A binder at this site on the fungal glutaredoxin domain-containing protein faced a mixed chemical problem. It had to cover a patch of two tyrosines, a cysteine and a proline, while also accommodating the tyrosine hydroxyls and the positive charges of a nearby lysine and arginine. None of the designs was made or assayed, so all structures and binding effects here are predictions.

Target sequence: MGQSVEEKVDSLIKNNKVVIFSKSYCPYCSATKNLFKQLGVEAVVLELDQIDDGAAIQDYLQKKTGQRTVPNVFVAQQHVGGNSDVQAANSNGSLEKLLA

Starting minibinder, 78 residues: PNFEDLFERDDYDLDEAIELARYLRRRASGDLLNFFNYMIRFLRRLRRRGRPSEQEYEDYQDMLDYAKEFYQRVKAAQ

A model of the two together, with the target as the first chain:
């Protein structure tokens, strides 16, 4: 029953090509979601402001990646970063390579 | 208007935060406009309820960080 925060996060990243840790109100999260939508790529989104263990997940993400902020984006099990990092990866072609 | 104190202090001023969000909303479009509309509703809800939960306080701080980024762009354009 009690999957740990670490198991939950690691499983999402392992099992999904694109994972966005998000907050529903965040404009940079919206921009990131829109980018993947425009690319025709399905992303798994976890809205941390709407779940009970959202803060614990952010704590674990900071431990795991050095980044506490949202959006916190993983593509092909690699940590891409926040919205600026994702937009830059799209512009320079590295996001397309990860998605291939 | 000058909201620099709001971004730097650890006190919790919902009235000033609402004023900031309204000021920035007038200058926002698209996703930022939607964000500031949400922020204002969130802050008013917190003011009515009084004390925030830990999650609500973290959300407040995140929203202020996002607002601060846009505020600095607005100031630079003046």
């Amino acid at each position: 029953m009690g999957q740990s925060v670490e198991e939950k996060v690691d499983s999402l990243i392992k099992n999904n090509k694109v994972v966005i840790f998000s907050k529903s109100y965040c404009p940079y999260c919206s921009a990131t979601k829109n980018l993947f939508k425009q690319l025709g790529v399905e992303a798994v989104v976890l809205e941390l402001d709407q779940i009970d263990d959202g803060a614990a997940i952010q704590d674990y993400l900071q431990k795991k990646t050095g980044q506490r902020t949202v959006p916190n984006v993983f593509v092909a099990q690699q940590h891409v970063g926040g919205n600026s990092d994702v937009q830059a990866a799209n512009s320079n072609g590295s996001l397309e390579k990860l998605l291939a | 208007p000058n909201f620099e104190d709001l971004f730097e202090r650890d006190d919790y001023d919902l009235d000033e935060a609402i004023e900031l969000a309204r000021y920035l909303r007038r200058r926002a479009s698209g996703d930022l406009l939607n964000f500031f509309n949400y922020m204002i509703r969130f802050l008013r809800r917190l003011r009515r309820r009084g004390r925030p939960s830990e999650q609500e306080y973290e959300d407040y701080q995140d929203m202020l960080d996002y607002a601060k980024e846009f505020y600095q762009r607005v100031k630079a354009a003046q």

In the starting model, the binder met the target with its third and fourth helices. From helix 3, D31, L32, F35 and Y38 lay over target Y25 and P27. From helix 4, M63 rested on target Y25, Y66 lay against target Y25, C26 and Y28 and hydrogen-bonded to the backbone of target V70, and E69 hydrogen-bonded to target Y28. Binder E58 formed a salt bridge with target R68, as binder D59 and D62 did with target K23. A script chose the edits, and each mutant was built on and compared with the parent sequence, meaning the best design up to that point.

The first mutant carried Y38N, which replaced a helix 3 tyrosine that rested against target Y25. The predicted effect was negative, and the edit was dropped. The mutant could not be placed reliably on the target, so its contacts were unknown. Asparagine is shorter and more polar than tyrosine, and it probably offered the target's ring less surface to lie against.

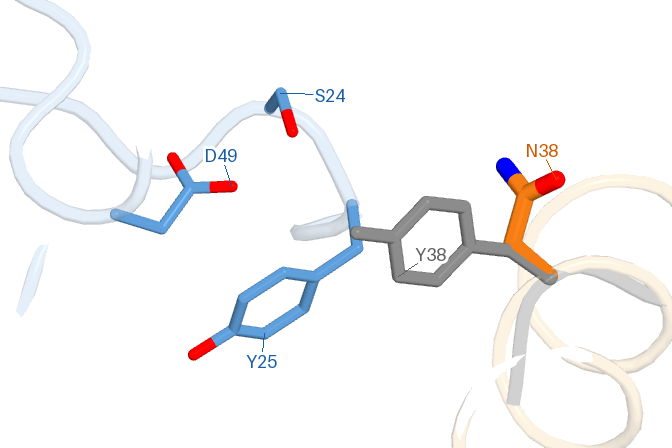
Y38N, laid onto the parent sequence's pose near target S24, Y25 and D49, with the old side chain in gray, the new one in orange and target residues in blue. Only one of the repeated predictions is pictured each time, with dashes for its possible hydrogen bonds; the text counts only contacts that most of the models share.

Y38W/E58Y/D59W changed the same tyrosine and two acids on helix 4. E58 had paired with target R68, while D59 had paired with target K23 and both touched and hydrogen-bonded to target Y25. Together the edits had a strongly negative predicted effect, and no trustworthy complex emerged. Removing two salt bridges while adding bulk at three positions was a plausible cause, although the loss could not be assigned to any one edit.

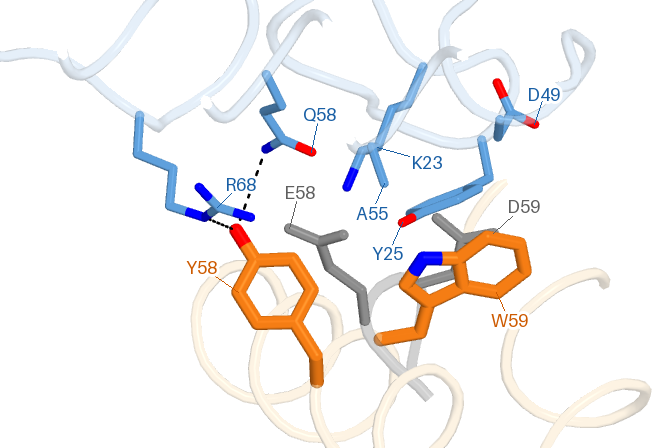
E58Y and D59W, shown with target K23, Y25, D49 and R68.

In D31I/Y38F/K68R, the residues replaced were an aspartate lying on target P27, the tyrosine on target Y25 and a helix 4 lysine with no lasting target contact. The predicted effect was strongly positive, and this mutant became the parent sequence. I31 kept the contact with target P27 and reached on to target S30 and A31. F38 still lay against target Y25, so that contact needed no hydroxyl, and binder R68 stayed clear of the target. Isoleucine probably suited the nonpolar surface of proline and alanine better than a carboxylate, which is costly to strip of water, but the gain belonged to the three edits as a set.

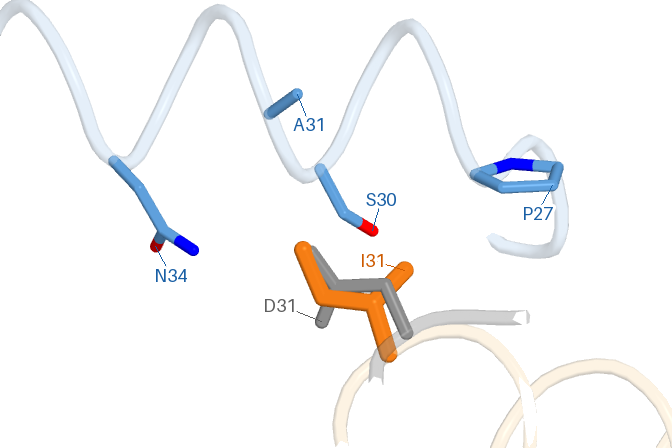
D31I beside target P27, S30, A31 and N34.

Y66M exchanged a helix 4 tyrosine that, in the new parent sequence, spanned target Y25, C26, P27 and Y28. This single edit had a large negative predicted effect. Methionine stayed in touch with target Y25 and C26 but lost P27 and Y28. A narrow, flexible chain apparently could not cover this stretch as a broad ring did, even though it was hydrophobic.

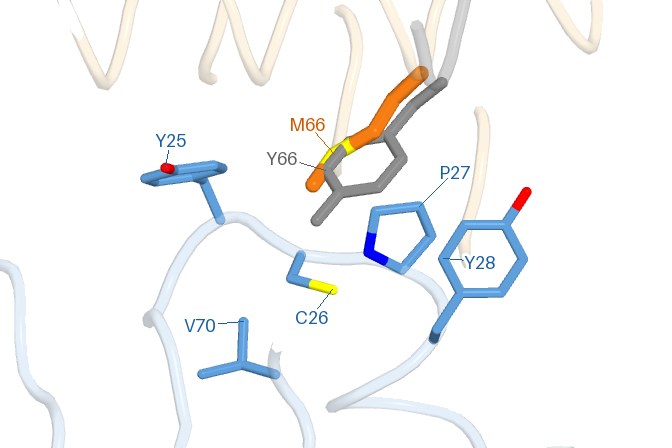
Y66M among target Y25, C26, P27, Y28 and V70.

The next mutant, F38L/E58H/D59Y, altered the phenylalanine on target Y25, the glutamate paired with target R68 and the aspartate that engaged target K23 and Y25. Its predicted effect was strongly negative, and its position on the target was left uncertain. Neither histidine nor tyrosine normally carries a negative charge to answer the target's basic residues, and leucine lacks a flat aromatic face. Any of these differences could have contributed.

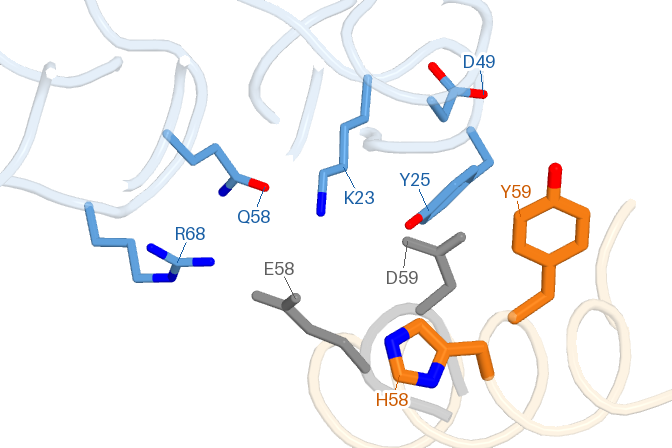
D59Y and E58H, with target K23, Y25, Q58 and R68.

I31F/D62E enlarged both the isoleucine on target P27, S30 and A31 and the helix 4 aspartate paired with target K23. The pair was rejected, with a strongly negative predicted effect. Yet F31 retained the isoleucine's partners and added target N34, while E62 kept the salt bridge, leaned on target K23 and gained a hydrogen bond to target Y25. The contacts did not explain the loss, a reminder that touching more of the target need not improve a design.

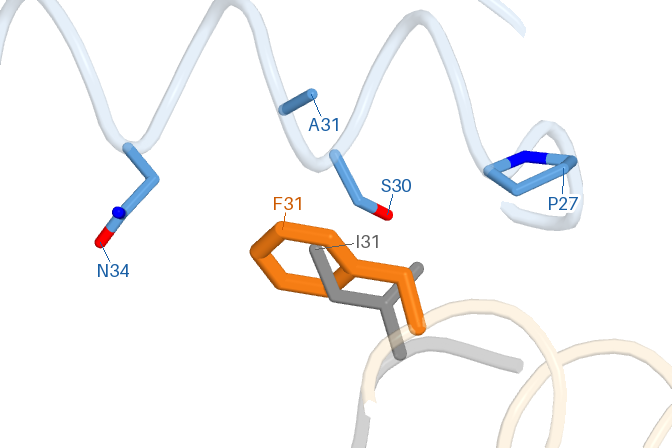
I31F next to target P27, S30, A31 and N34.

Q55R/E69D edited the two ends of the binding face of helix 4. Q55 had only grazed target K23 and A55, whereas E69 had lain against target Y28 and hydrogen-bonded to it. Here the predicted effect was positive, and both edits entered the parent sequence. R55 made hydrogen bonds to the backbone of target L48 and I51, and D69 kept the bond to target Y28 without the packing. Arginine's long reach may have helped, or the shorter acid may have held its bond with less flexibility to give up. This mutant could not separate the two.

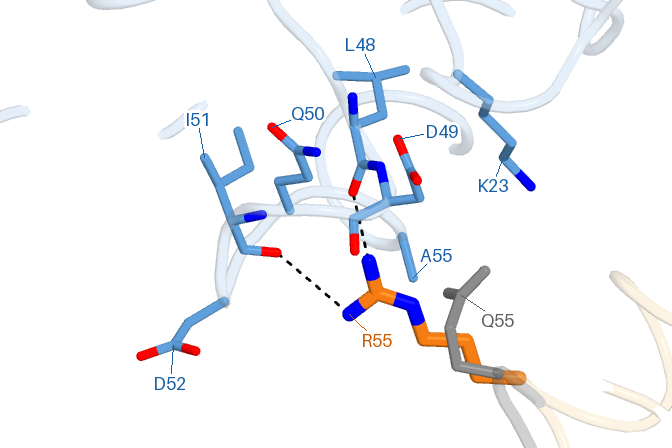
Q55R near target K23, L48, I51 and A55.

M63V/Y66A shortened two neighbors on helix 4, the methionine on target Y25 and the tyrosine spanning target Y25 through Y28. A large negative effect was predicted, with no dependable arrangement of the complex. The result was consistent with Y66M, since alanine left even less to cover the patch, though valine's poorer fit to a helix may also have mattered.

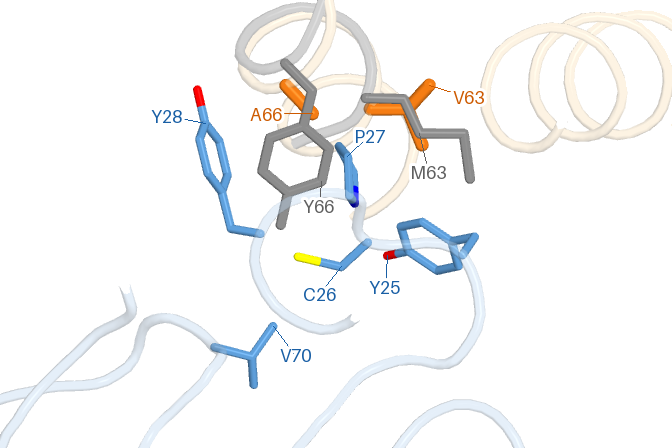
Y66A and M63V, laid onto the parent sequence's pose beside target Y25, C26, P27, Y28 and V70.

L32W replaced a helix 3 leucine whose only partner was target P27. The edit had a positive predicted effect and was carried forward. Tryptophan remained on target P27 and extended to target Y28. Aromatic faces often pack well against proline rings, and the indole was probably wide enough to serve both target residues at once.

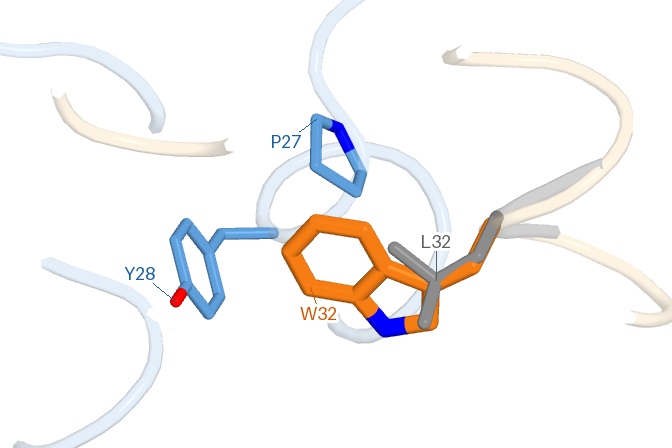
L32W with target P27 and Y28.

M63T put a small, polar, branched residue in place of the methionine lying on target Y25. The predicted effect was neutral, so the parent sequence kept M63. Threonine still touched the same target tyrosine, which suggested that this contact did not depend on methionine's length or its sulfur.

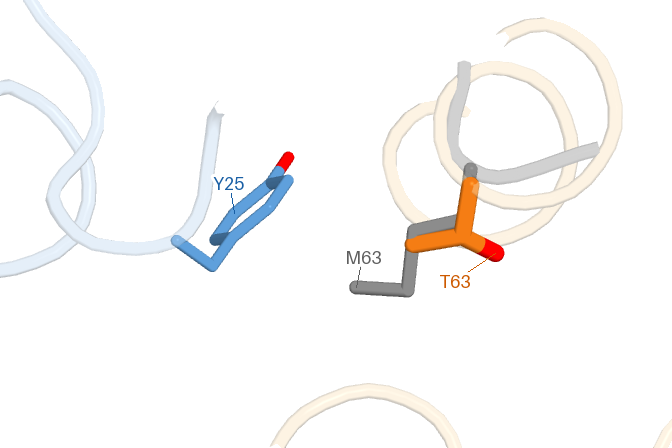
M63T beside target Y25.

W32L/F35Y/R73M involved the tryptophan on target P27 and Y28, a helix 3 phenylalanine on target Y25 and P27, and a helix 4 arginine with no stable partner on the target. For this combination the predicted effect was strongly negative. L32 reached only target P27, Y35 kept both of the phenylalanine's partners, and M73 made no lasting contact. Elsewhere, binder D59 stopped packing against target Y25. Undoing L32W likely accounted for part of the loss. The added hydroxyl at position 35 might have disturbed the fit further, but that edit was not examined alone.

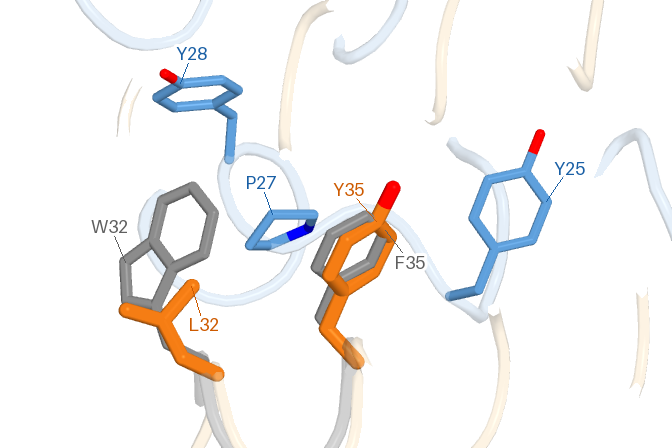
F35Y and W32L, shown with target Y25, P27 and Y28.

R55A cut back the arginine, which in the current parent sequence hydrogen-bonded to the backbone of target L48. Its predicted effect was negligible, and R55 was retained. Alanine made no persistent contact with the target, so the bond seemed to be worth little, perhaps because water could satisfy the same groups. This cast doubt on Q55R as the source of the gain from Q55R/E69D.

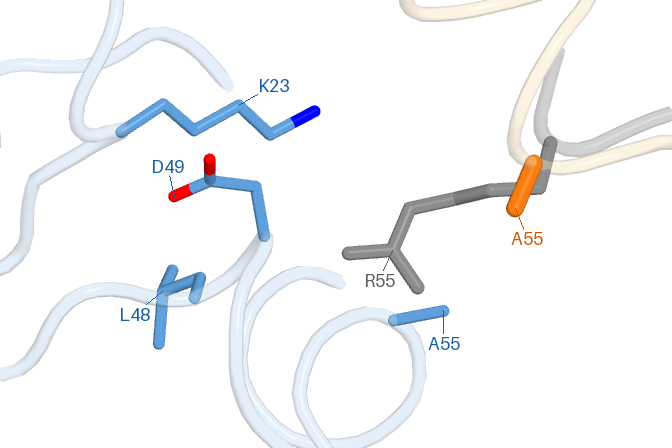
R55A near target K23, L48, D49 and A55.

I31D/W32D/M63Q changed the isoleucine on target P27, S30 and A31, the tryptophan on target P27 and Y28, and the methionine on target Y25. The predicted effect was negative by a wide margin, and the model gave no reliable placement. All three edits traded nonpolar surface for polar groups. Two adjacent carboxylates were probably a poor match for the target proline, which offered neither a positive charge nor a hydrogen-bond donor, but the individual shares remained unknown.

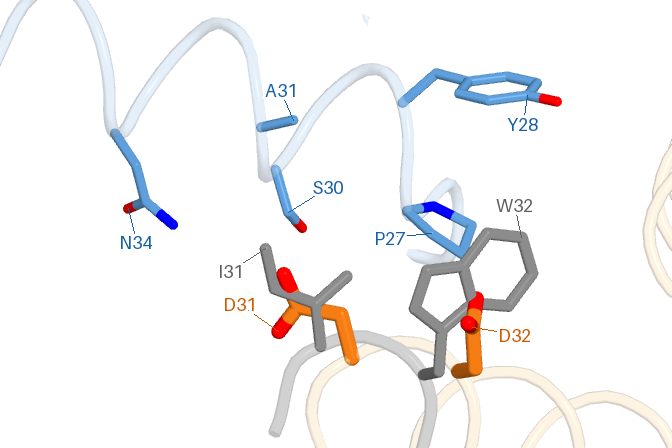
I31D and W32D, with target P27, Y28, S30, A31 and N34.

D59N swapped an acid for its amide where the binder formed a salt bridge with target K23 and both touched and hydrogen-bonded to target Y25. The swap was neutral in the prediction and was not adopted. N59 lost the salt bridge but preserved both interactions with target Y25, and binder D62 gained a hydrogen bond to that tyrosine. The charge at position 59 thus appeared dispensable when size and hydrogen bonding were conserved, possibly with some compensation from D62.

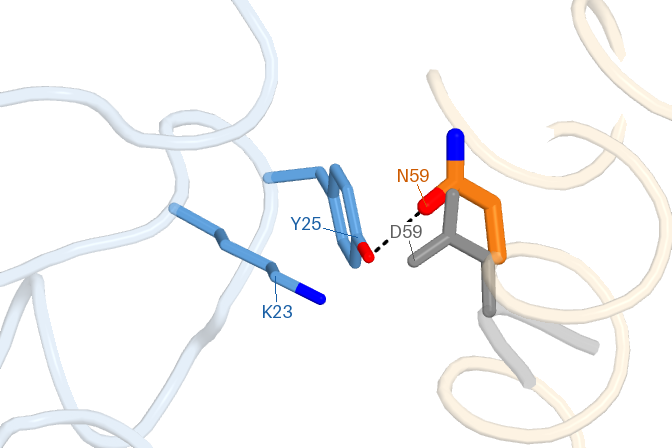
D59N beside target K23 and Y25.

R51S/R55Q combined an edit to a loop arginine that had no steady partner on the target with one to the arginine bonded to the backbone of target L48. Essentially no effect was predicted, and the parent sequence stood. S51 did not engage the target, and Q55 merely brushed target K23 and A55. Taken with R55A, this pointed to E69D as the likelier contributor in Q55R/E69D, although E69D was never tried alone.

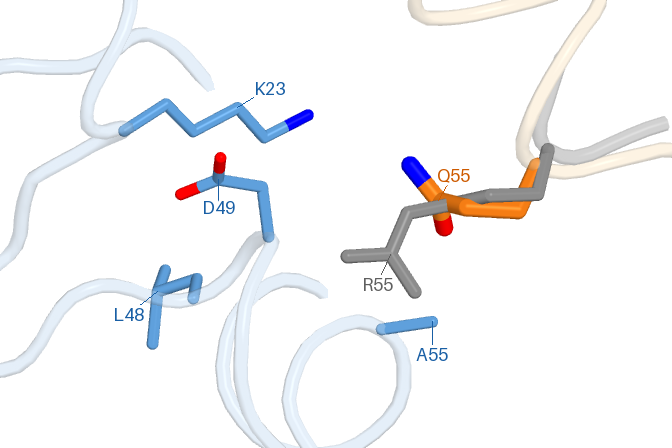
R55Q with target K23, L48, D49 and A55.

In I31F/Q61R, the old residues were the isoleucine over target P27, S30 and A31 and a helix 4 glutamine without a regular target contact. The predicted effect came out neutral, and neither edit was kept. F31 again added target N34 to the isoleucine's partners, while R61 found none. Phenylalanine therefore seemed tolerable at position 31, which shifted suspicion for the I31F/D62E result toward D62E. That remained an inference, because both the parent sequence and the accompanying edit differed.

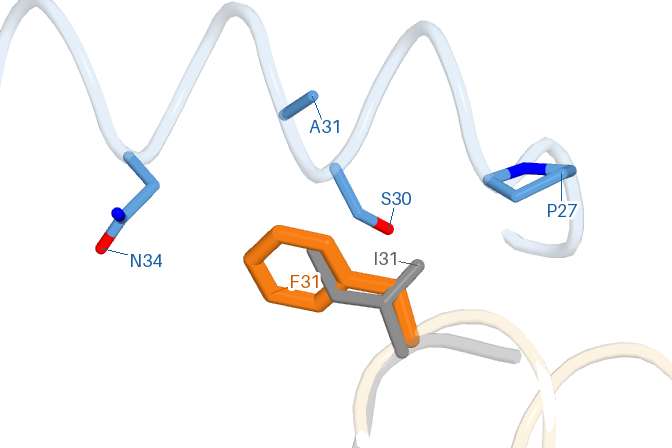
I31F, shown with target P27, S30, A31 and N34.

W32I substituted a branched aliphatic residue for the tryptophan that lay across target P27 and Y28. The prediction was for a negative effect. Isoleucine made only glancing contact with target P27 and none with Y28. As with leucine, being hydrophobic was apparently not enough at this position, and tryptophan's advantage probably lay in its reach and flat face.

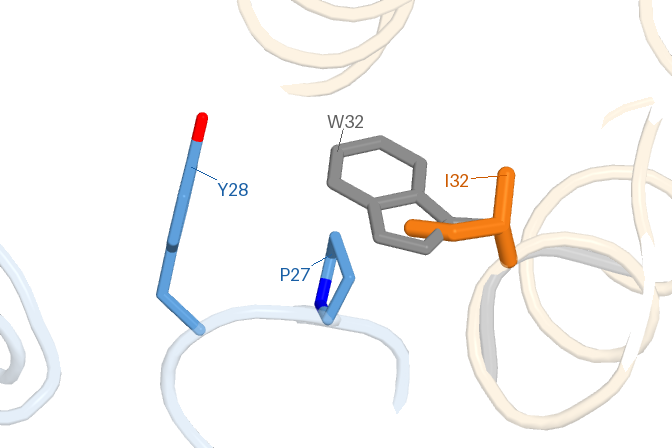
W32I next to target P27 and Y28.

D10E/A17G/Y57A made edits in a loop, helix 2 and helix 4, respectively, at residues that had no sustained contact with the target. Their joint predicted effect was neutral, leaving the parent sequence unchanged. The new residues were likewise outside the interface, which probably explained the indifference. Glycine in a helix and the loss of a large side chain can both destabilize a fold, however, and this result did not rule that out.

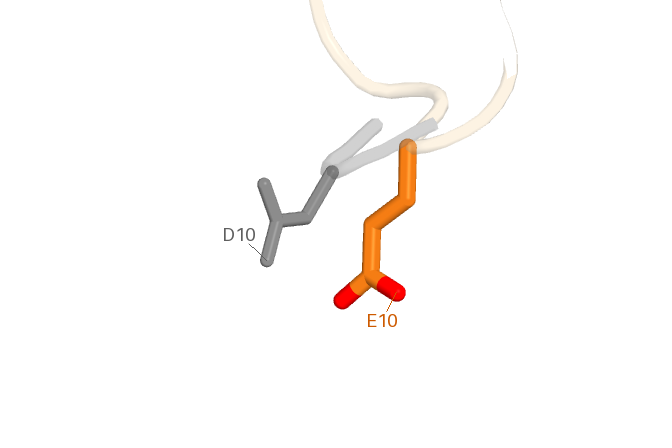
D10E on the binder, with no target residue near enough to be drawn.

Y66D placed a short acid where the tyrosine covered target Y25, C26, P27 and Y28. The predicted effect was negative, and tyrosine stayed. Aspartate touched target P27 and Y28 but lost Y25 and C26, the opposite half of the patch from the one methionine had lost. Both results suggested that tyrosine's value lay in spanning the whole stretch. The contacts did not show why aspartate's penalty was the smaller, and the two edits were made on different parent sequences.

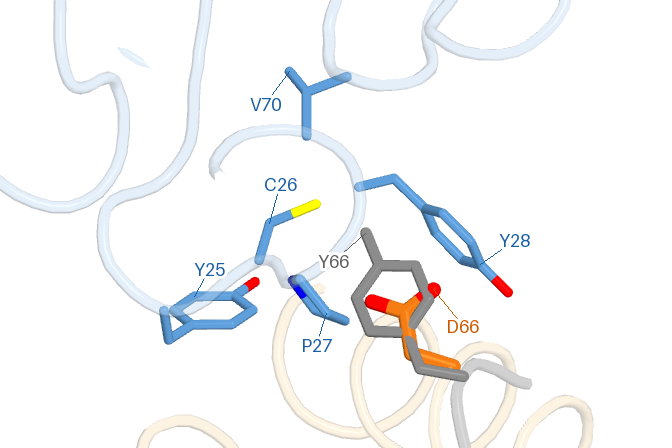
Y66D among target Y25, C26, P27, Y28 and V70.

The best design overall was the parent sequence established by L32W. It differed from the start by D31I/L32W/Y38F/Q55R/K68R/E69D, whose combined predicted effect was strongly positive, and its interface was modelled with confidence.

Final sequence: PNFEDLFERDDYDLDEAIELARYLRRRASGIWLNFFNFMIRFLRRLRRRGRPSEREYEDYQDMLDYARDFYQRVKAAQ

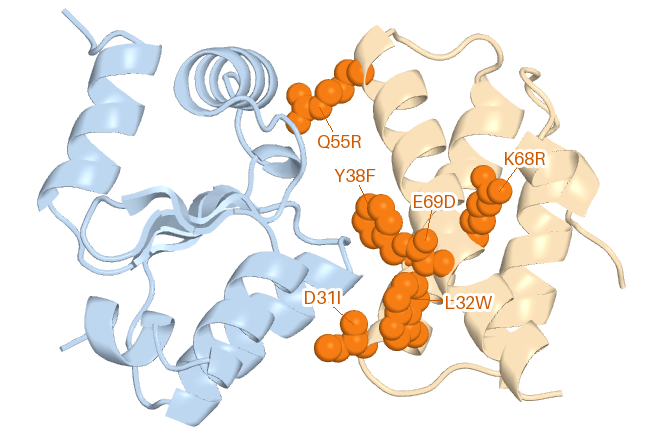
The whole final complex, with the target in pale blue, the binder in pale orange and the side chains that differ from the start as orange spheres.

The predictions favored a binder that covered target Y25 through Y28 with broad, mostly aromatic side chains. The clearest evidence was for tyrosine at binder position 66, spanning the whole stretch, and tryptophan at position 32, reaching both target P27 and Y28. Phenylalanines at binder positions 35 and 38 and a nonpolar residue at 31 completed the cover, although those choices were only tested alongside other edits.

Around this core, the favored design kept polar partners for the target: binder E58 for target R68, a short acid at 69 for target Y28, and aspartate at 59 for target K23 and Y25, with asparagine doing about as well there. Aspartate looked safer than glutamate at binder position 62. Position 63 accepted threonine as well as methionine, and position 55 was indifferent among arginine, glutamine and alanine. The predictions argued against removing the rings at binder positions 32, 38 and 66, and against the combinations that put acids at 31 and 32 over the target proline or bulky rings in place of the acids at 58 and 59.